An arginine, long and positively charged, projects from a strand of the CheW-like domain-containing protein of Pseudoclostridium thermosuccinogenes, with isoleucines and aspartates nearby. This protein is the target of a three-helix minibinder. Nothing here has been measured: every structure and effect on binding is a computed prediction.

Target sequence: MSEIQLAVVKVKDEVFGVDSSCIKQIVKYQDVKKAKNMPDFIEGFVRHQDEDIPVVGLAGKLGLGETEATKKTKILLTRAGEFSLGFTVDDVTELVKYEDREIVPIPDVIRRAGNSHIKYIGRKDDDILCILDLNGILSKEEADKLKEKSGS

Starting binder: DEEELEEIARELREYIEEVPGSSREMVKKAARVFKLLLRIGGKRISREIVRRYEEIIEAVAEEILEEIRNQ

Here is the predicted structure of the unmutated complex.
Amino acid sequence: MSEIQLAVVKVKDEVFGVDSSCIKQIVKYQDVKKAKNMPDFIEGFVRHQDEDIPVVGLAGKLGLGETEATKKTKILLTRAGEFSLGFTVDDVTELVKYEDREIVPIPDVIRRAGNSHIKYIGRKDDDILCILDLNGILSKEEADKLKEKSGS
Amino acid sequence: DEEELEEIARELREYIEEVPGSSREMVKKAARVFKLLLRIGGKRISREIVRRYEEIIEAVAEEILEEIRNQ
């Protein structure tokens, strides 16, 4: 029976699961360097293994508010195709395992409304967890704009 | 669209009923999750339609909670 490991993260007052296989590393937010001339959804850059990785604020992207950094704030370092990308979360609280039968698609009517950020829900015992699709956070236009800035 | 409103109500009830021995807590969590999904993903539908969906979600959740109370 297959299992998926989810990192449980906090973004403002909401809790989400993120497939841990998509996360290369989790780093502290305090390492973020502000940058000018970047799209509004980019909070800055983090230096990691001789690479400057752009950082997306999930709170802002999800429409949940703005990042209010604390000592618990983390960045999830991931890879988006050919380049690395970071996502700010307010905390990473635990790792949990879900079996394939415990993961269901979002409701059809909501899926047809065009949800690109969440495609699945983890449903286990008395708990329900929205699973973020980190690959769907940036639109193609946003990803192209970020790629252009990173190449200059 | 009334057909879509009826569909979300049916999906919420089915979602809750697939969990054996649904608790009041589970009903409330499911309703919260459905509303969150609309809030995050509803860019292609108007806020007025999102509000109508949220009202239906709340009504179905209350209906199910009442059924549990009367068991």

Each variant is built on the baseline, the best design so far, and compared with it. Mutations are always in the binder, and the residues they touch are the target's.

## Variant 1

Arginine stands in place of Glu7, which pairs with target Arg112, and tryptophan in place of Ile40, which touches Phe16, His117 and Ile118. Would one anticipate a drop in predicted binding?

Result: Yes, binding is predicted to weaken, and the baseline stays. Arg7 faces the like-charged Arg112, while Trp40 trades His117 for Leu62 and Leu64. Repulsion or bulk could be responsible.

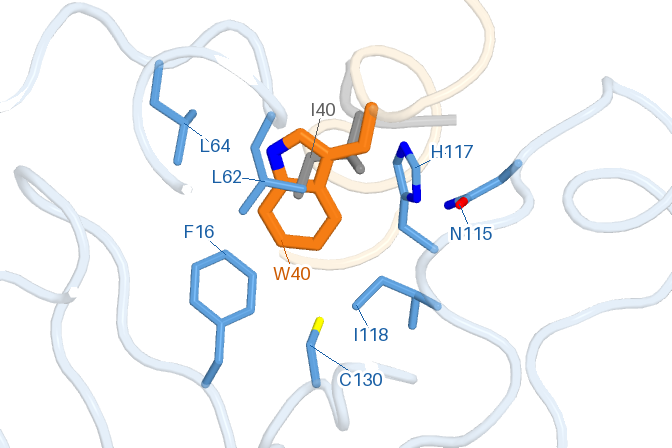
Tryptophan (new, orange) in place of Ile40 (old, gray), near target Phe16, Leu62 and Ile118 (blue). Only one of the repeated predictions is pictured each time, with dashes for its possible hydrogen bonds; a bond that most other predictions lack is treated as absent in the text.

## Variant 2

Glutamine goes in place of Tyr15, which lies against target Ile121, Arg123 and Ile128, and glutamate in place of Tyr53, which grazes Val109. What does this do to predicted binding?

Result: It impairs it severely, and no reliable complex emerges. Losing the broad ring of Tyr15 is a plausible cause, though Glu53 may also disturb the binder's fold.

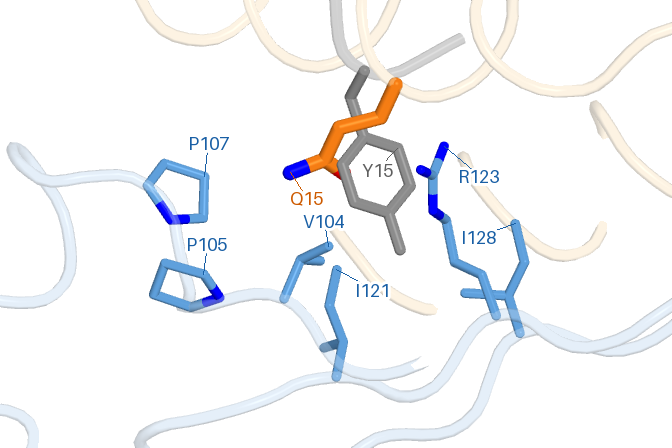
Glutamine in place of Tyr15, with target Ile121, Arg123 and Ile128.

## Variant 3

Asparagine appears in place of Ser22, which has no lasting contact; leucine in place of Met26, which touches target Arg123, Asp126 and Ile128; and glutamine in place of Arg44, beside Ala113 and Gly114. Is predicted binding up, down or flat?

Result: Flat. Asn22 stays free, Leu26 keeps only Ile128 and Gln44 brushes Ala113. New packing by binder Tyr15 and Tyr53 may compensate.

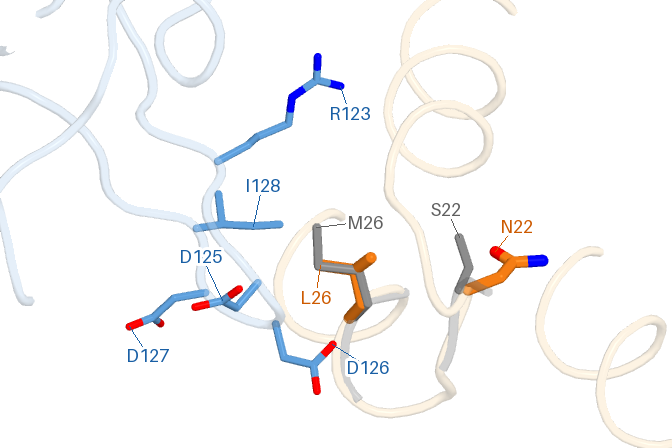
Leucine in place of Met26 and asparagine in place of Ser22, with target Arg123, Asp126 and Ile128.

## Variant 4

Glycine comes in place of Glu7, the partner of target Arg112, and arginine in place of Leu36, which rests on Glu14 and Phe16. Would you expect a less stable complex?

Result: No, predicted stability is about the same. Gly7 loses its salt bridge, and Arg36 leaves Phe16 but pairs with Glu14, so gains and losses may cancel.

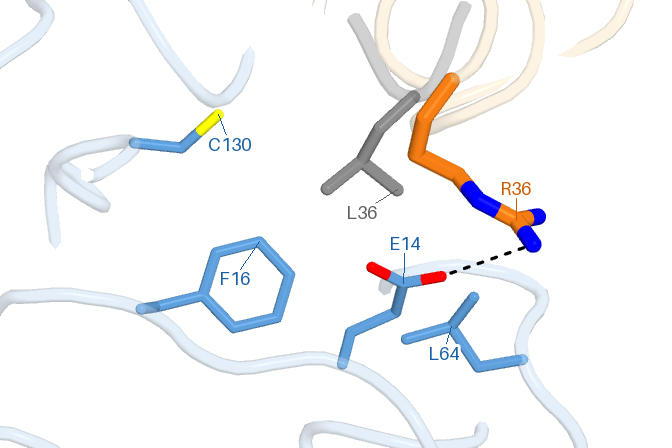
Arginine in place of Leu36, with target Glu14 and Phe16.

## Variant 5

Histidine is in place of Glu11, which hydrogen-bonds to the backbone of target Asp108; leucine in place of Ala30, just reaching Ile128; and tryptophan in place of Ile45, on Ala113. Would one anticipate poorer predicted binding?

Result: No, comparable binding is predicted. His11 moves to Val109, Leu30 meets Ile128 and Trp45 keeps Ala113. The added packing perhaps offsets the lost hydrogen bond.

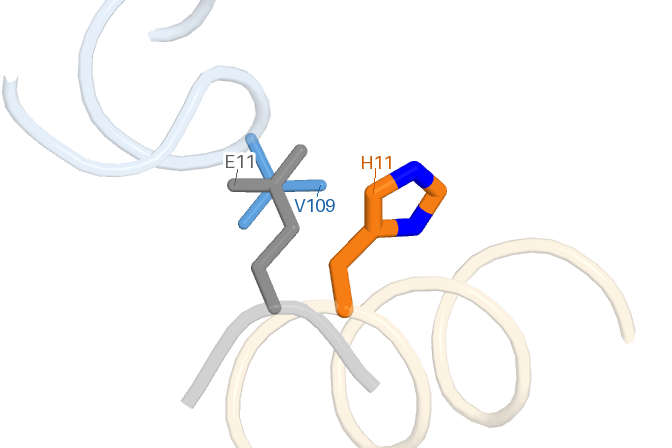
Histidine in place of Glu11 near target Val109, with the old binder laid onto the new pose.

## Variant 6

Helix 2 receives alanine in place of Val33, which touches target Ile128; isoleucine in place of Gly41, which skims Ala113 to Asn115; and glutamine in place of Arg44, beside Ala113 and Gly114. How does predicted binding respond?

Result: It improves, and all three mutations enter the baseline. Ala33 makes little contact, Ile41 covers Ala113, Gly114 and Ser116, and Gln44 hydrogen-bonds to the Asn115 backbone. Filling the space over this target loop probably helps, although no mutation can be credited alone.

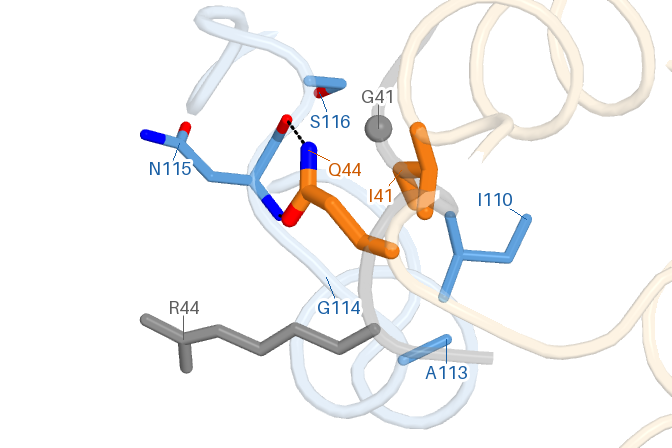
Isoleucine in place of Gly41 and glutamine in place of Arg44, with target Ala113 to Ser116.

## Variant 7

Phenylalanine goes in place of both Ile8, on target Val109, and Leu37, among Ile106, Ile110, Ile118 and Cys130. Glutamine goes in place of Ile41, over Ala113, Gly114 and Ser116. Up, down or flat for predicted binding?

Result: Sharply down. Phe8 adds Ile110 and Phe37 adds Ile121, while Gln41 keeps only Ser116, now with a hydrogen bond. The rings may crowd the interface, and binder Gln44 loses its backbone bond.

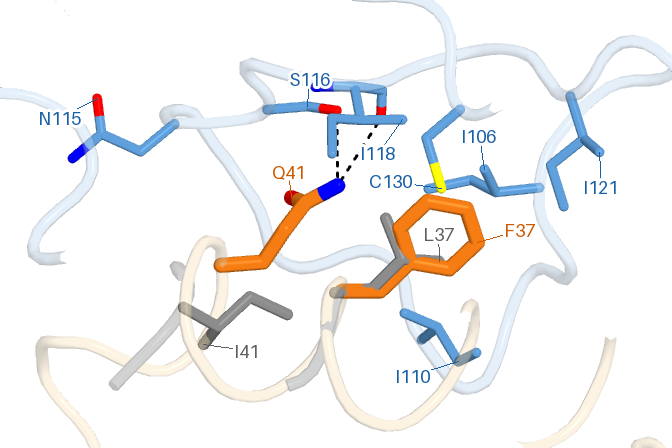
Phenylalanine in place of Leu37 and glutamine in place of Ile41, with target Ile106, Ile110, Ser116 and Ile118.

## Variant 8

Leucine is in place of Glu7, paired with target Arg112; alanine in place of Ile8, on Val109; and phenylalanine in place of Arg39, which meets Glu14 and Leu64. Would you expect this to destabilise the complex?

Result: No, predicted stability stays about the same. Both salt bridges go, but Ala8 keeps Val109 and Phe39 keeps Leu64. Binder Glu11 takes over Arg112, possibly making up the difference.

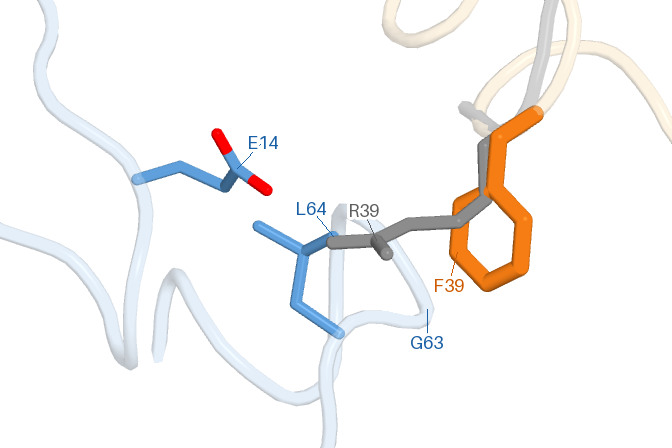
Phenylalanine in place of Arg39, with target Glu14 and Leu64.

## Variant 9

Alanine stands in place of Glu18, the partner of target Arg123, and isoleucine in place of Leu37, in the Ile106, Ile110, Ile118 and Cys130 pocket. Would one anticipate a fall in predicted binding?

Result: No, similar binding is expected. Ile37, as large and as hydrophobic as leucine, keeps the same neighbours. Ala18 loses the salt bridge, which seems dispensable.

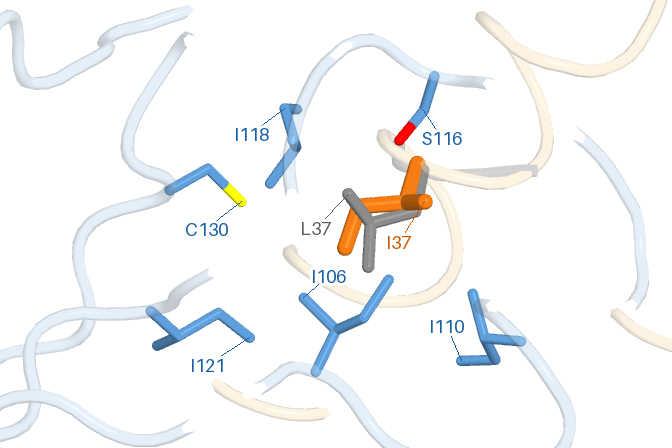
Isoleucine in place of Leu37, with target Ile106, Ile110, Ile118 and Cys130.

## Variant 10

Valine comes in place of Ile8, on target Val109; histidine in place of Glu18, paired with Arg123; and glutamate in place of Ser23, hydrogen-bonded to Asp126. What happens to predicted binding?

Result: It suffers greatly. Val8 keeps Val109, while His18 and Glu23 lose their polar links. Since alanine is tolerated at 8 and 18, suspicion falls on Glu23, an acid beside an acid.

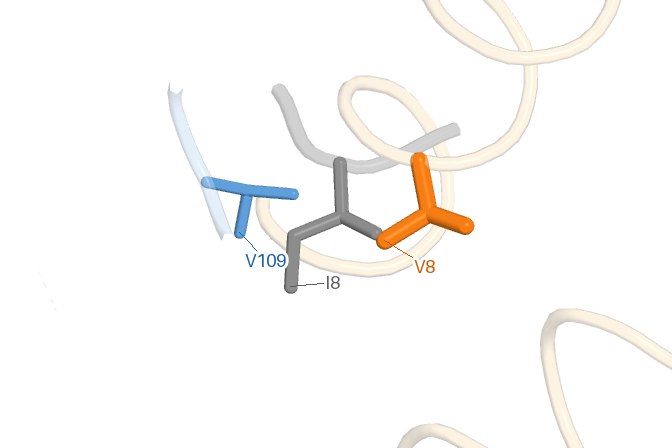
Valine in place of Ile8, with target Val109.

## Variant 11

Glutamate goes in place of Lys29, which bonds to target Asp126 and Asp127, and leucine in place of Ile41, over Ala113, Gly114 and Ser116. Is predicted binding up, down or flat?

Result: Down. Leu41 spreads to Ile110 and Asn115, but Glu29 retains only Ile128. Reversing the charge beside the target's aspartates is the likelier cause.

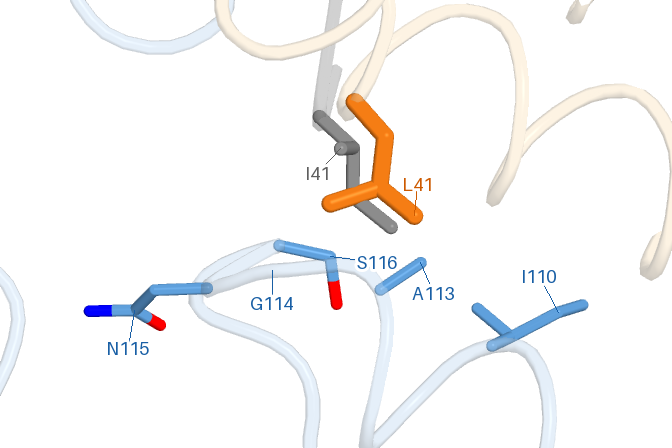
Leucine in place of Ile41, with target Ile110 and Ala113 to Ser116.

## Variant 12

Phenylalanine appears in place of Leu37, in the target's isoleucine-lined pocket, and in place of Ile45, on Ala113. Would you expect a destabilised complex?

Result: Yes, a large loss of stability is predicted. Phe45 keeps Ala113 and Phe37 adds Pro107 and Ile121, yet binder Ile40 and Ile41 lose contacts. As in variant 7, a ring at 37 may wedge helix 2 away.

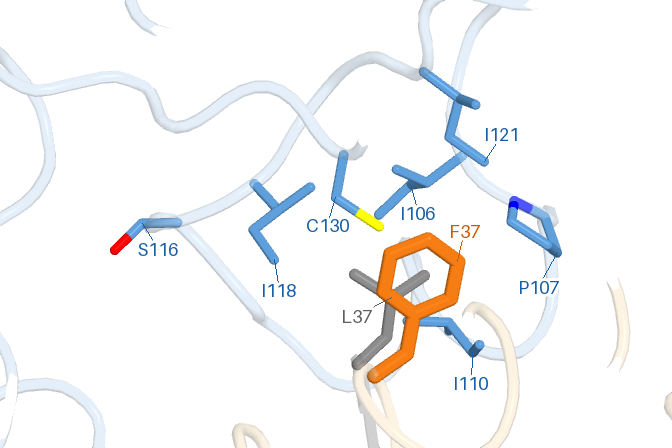
Phenylalanine in place of Leu37, with target Ile106, Pro107, Ile110 and Ile121.

## Variant 13

Glutamine is in place of Glu7, paired with target Arg112; aspartate in place of Glu11, bonded to the Asp108 and Val109 backbone; and lysine in place of Ile40, against Phe16, Leu62 and Ser116. Would one anticipate poorer predicted binding?

Result: Yes, far poorer binding is predicted, with no dependable pose. Lys40 would bring charge to a hydrophobic patch, and Asp11 may be too short for the backbone bonds.

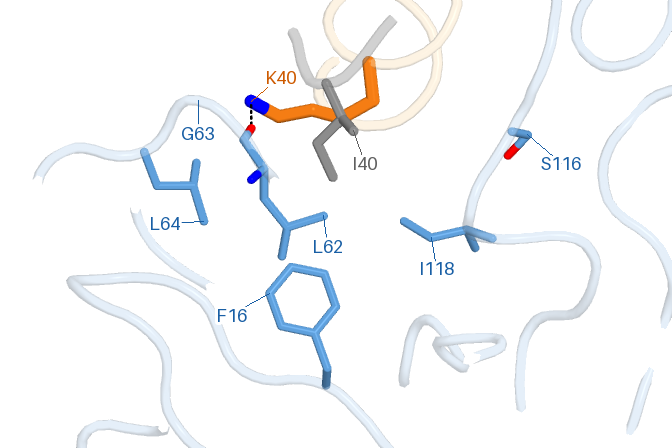
Lysine in place of Ile40, with target Phe16, Leu62 and Ser116.

## Variant 14

Arginine stands in place of Glu7, paired with target Arg112, and lysine in place of Arg39, which meets Glu14 and Leu64. What is the predicted effect on binding?

Result: Predicted binding is essentially unchanged. Both salt bridges vanish and Lys39 keeps Leu64. Arg7 is tolerated here, which points to Trp40 as the trouble in variant 1.

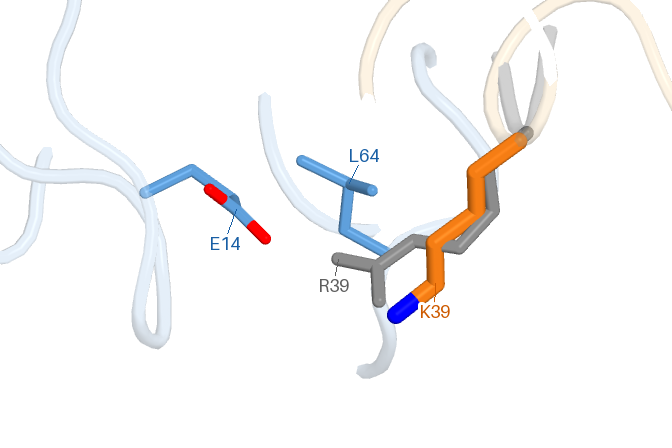
Lysine in place of Arg39, with target Glu14 and Leu64.

## Variant 15

Tryptophan goes in place of Ile8, on target Val109, and tyrosine in place of Ile40, against Phe16, Leu62 and Ser116. Does predicted binding go up, down or stay flat?

Result: Far down. Trp8 reaches Ile110, and Tyr40 leaves Phe16 and hydrogen-bonds to His117. Binder Glu11 loses its backbone bonds, suggesting that the rings shift the fit.

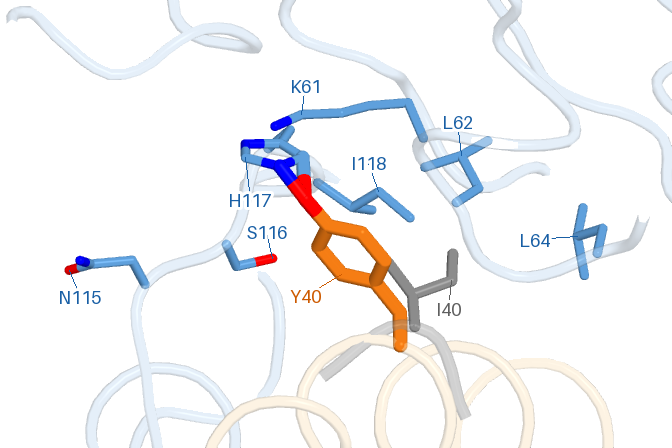
Tyrosine in place of Ile40, with target Leu62, Ser116 and His117.

## Variant 16

Threonine comes in place of Ile8, on target Val109; aspartate in place of Glu11, bonded to the Asp108 and Val109 backbone; and lysine in place of Ile45, on Ala113. Would you expect the complex to be destabilised?

Result: Yes, it is predicted to be much less stable. Thr8 keeps Val109, Asp11 swaps its backbone bonds for Arg112, and Lys45 bonds to the Ala113 backbone. The new polar links may poorly replace hydrophobic cover.

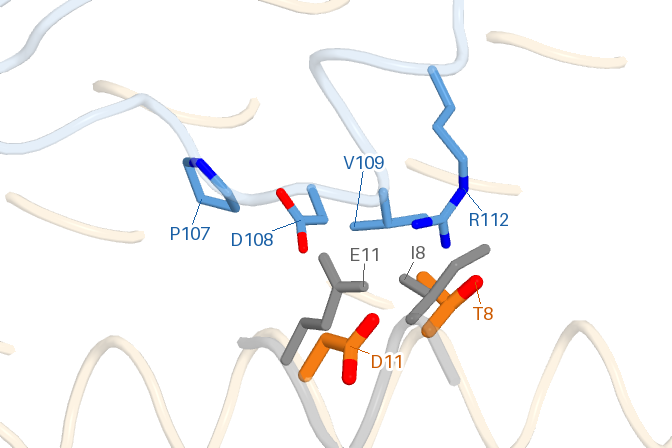
Aspartate in place of Glu11 and threonine in place of Ile8, with target Asp108, Val109 and Arg112.

## Variant 17

Methionine is in place of Glu18, paired with target Arg123. Glutamate is in place of both Leu37, in the hydrophobic pocket, and Arg39, which meets Glu14 and Leu64. Would one anticipate a decline in predicted binding?

Result: Yes, binding is expected to weaken. Met18 is free, Glu39 scarcely reaches Leu64, and Glu37 sits among the isoleucines, where burying a charge is probably costly.

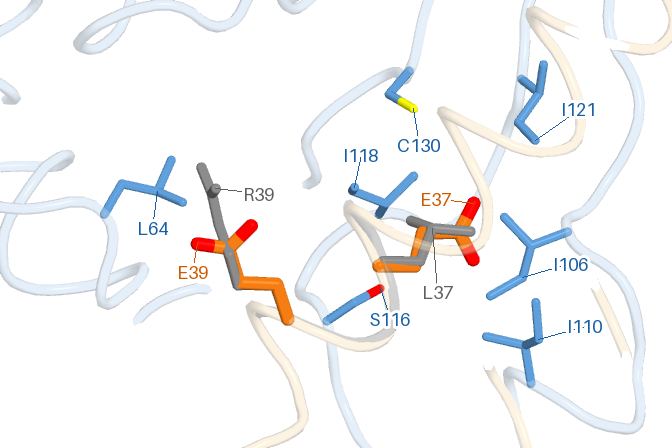
Glutamate in place of Leu37 and Arg39, with target Leu64, Ile106, Ile110 and Ile118.

## Variant 18

Leucine goes in place of Met26, against target Asp126 and Ile128, and valine in place of Leu38, which grazes Ile110. What does this do to predicted binding?

Result: It enhances it, and both mutations join the baseline. Leu26 keeps the same partners, and Val38 settles onto Ile110. A snugger fit may explain the gain, though the two mutations are not tested separately.

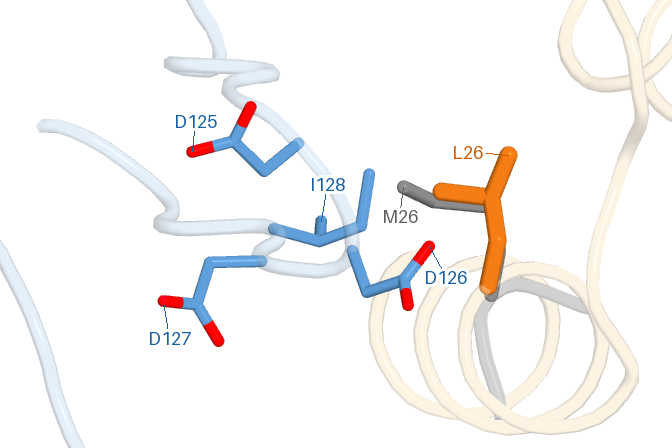
Leucine in place of Met26, with target Asp126 and Ile128.

## Variant 19

Glutamate stands in place of Arg24, which has no lasting target contact, and leucine in place of Ile45, on target Ala113. Is predicted binding up, down or flat?

Result: Steeply down. Glu24 stays free and Leu45 keeps Ala113, so the contacts offer no explanation.

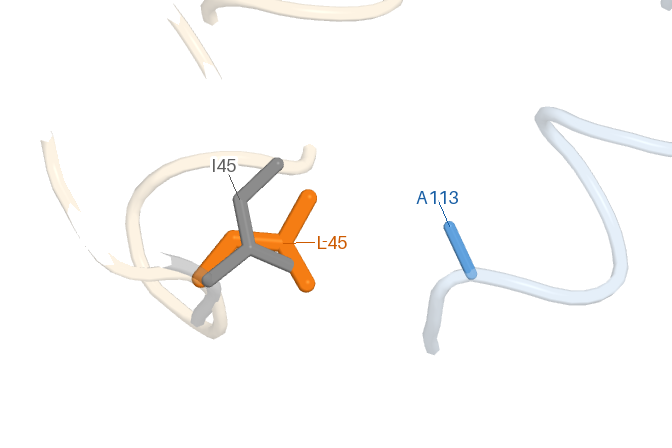
Leucine in place of Ile45, with target Ala113.

## What the target wants

The best design is variant 18, carrying Leu26, Ala33, Val38, Ile41 and Gln44. Its interface is modelled with confidence, and it is predicted to bind far better than the starting binder.

Final binder: DEEELEEIARELREYIEEVPGSSRELVKKAARAFKLLVRIIGKQISREIVRRYEEIIEAVAEEILEEIRNQ

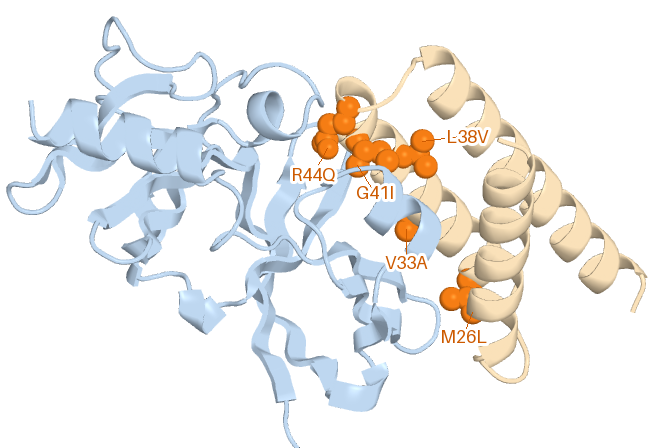
The final complex, with the target pale blue, the binder pale orange and the side chains that differ from the start as orange spheres.

The predictions favor medium-sized aliphatic side chains along helix 2: leucine or isoleucine at 37 in the target's isoleucine-lined pocket, valine at 38 on Ile110, and isoleucine at 40 against Phe16. Isoleucine at 41 and glutamine at 44 suit the target loop from Ala113 to Ser116. They also favor keeping binder Tyr15 against target Ile121 and Arg123, and Ser23, Leu26 and Lys29 beside Asp126 to Ile128. Binder Ile8, Glu11 and Ile45 are safest retained, although each is replaced once without predicted loss. The salt bridges from positions 7, 18 and 39 appear optional.

The predictions disfavor aromatic rings at 8, 37 and 40, charges at 37 and 40, aspartate at 11, and acids at 23 and 29. Because these mutations all come in combinations, each individual attribution remains an inference.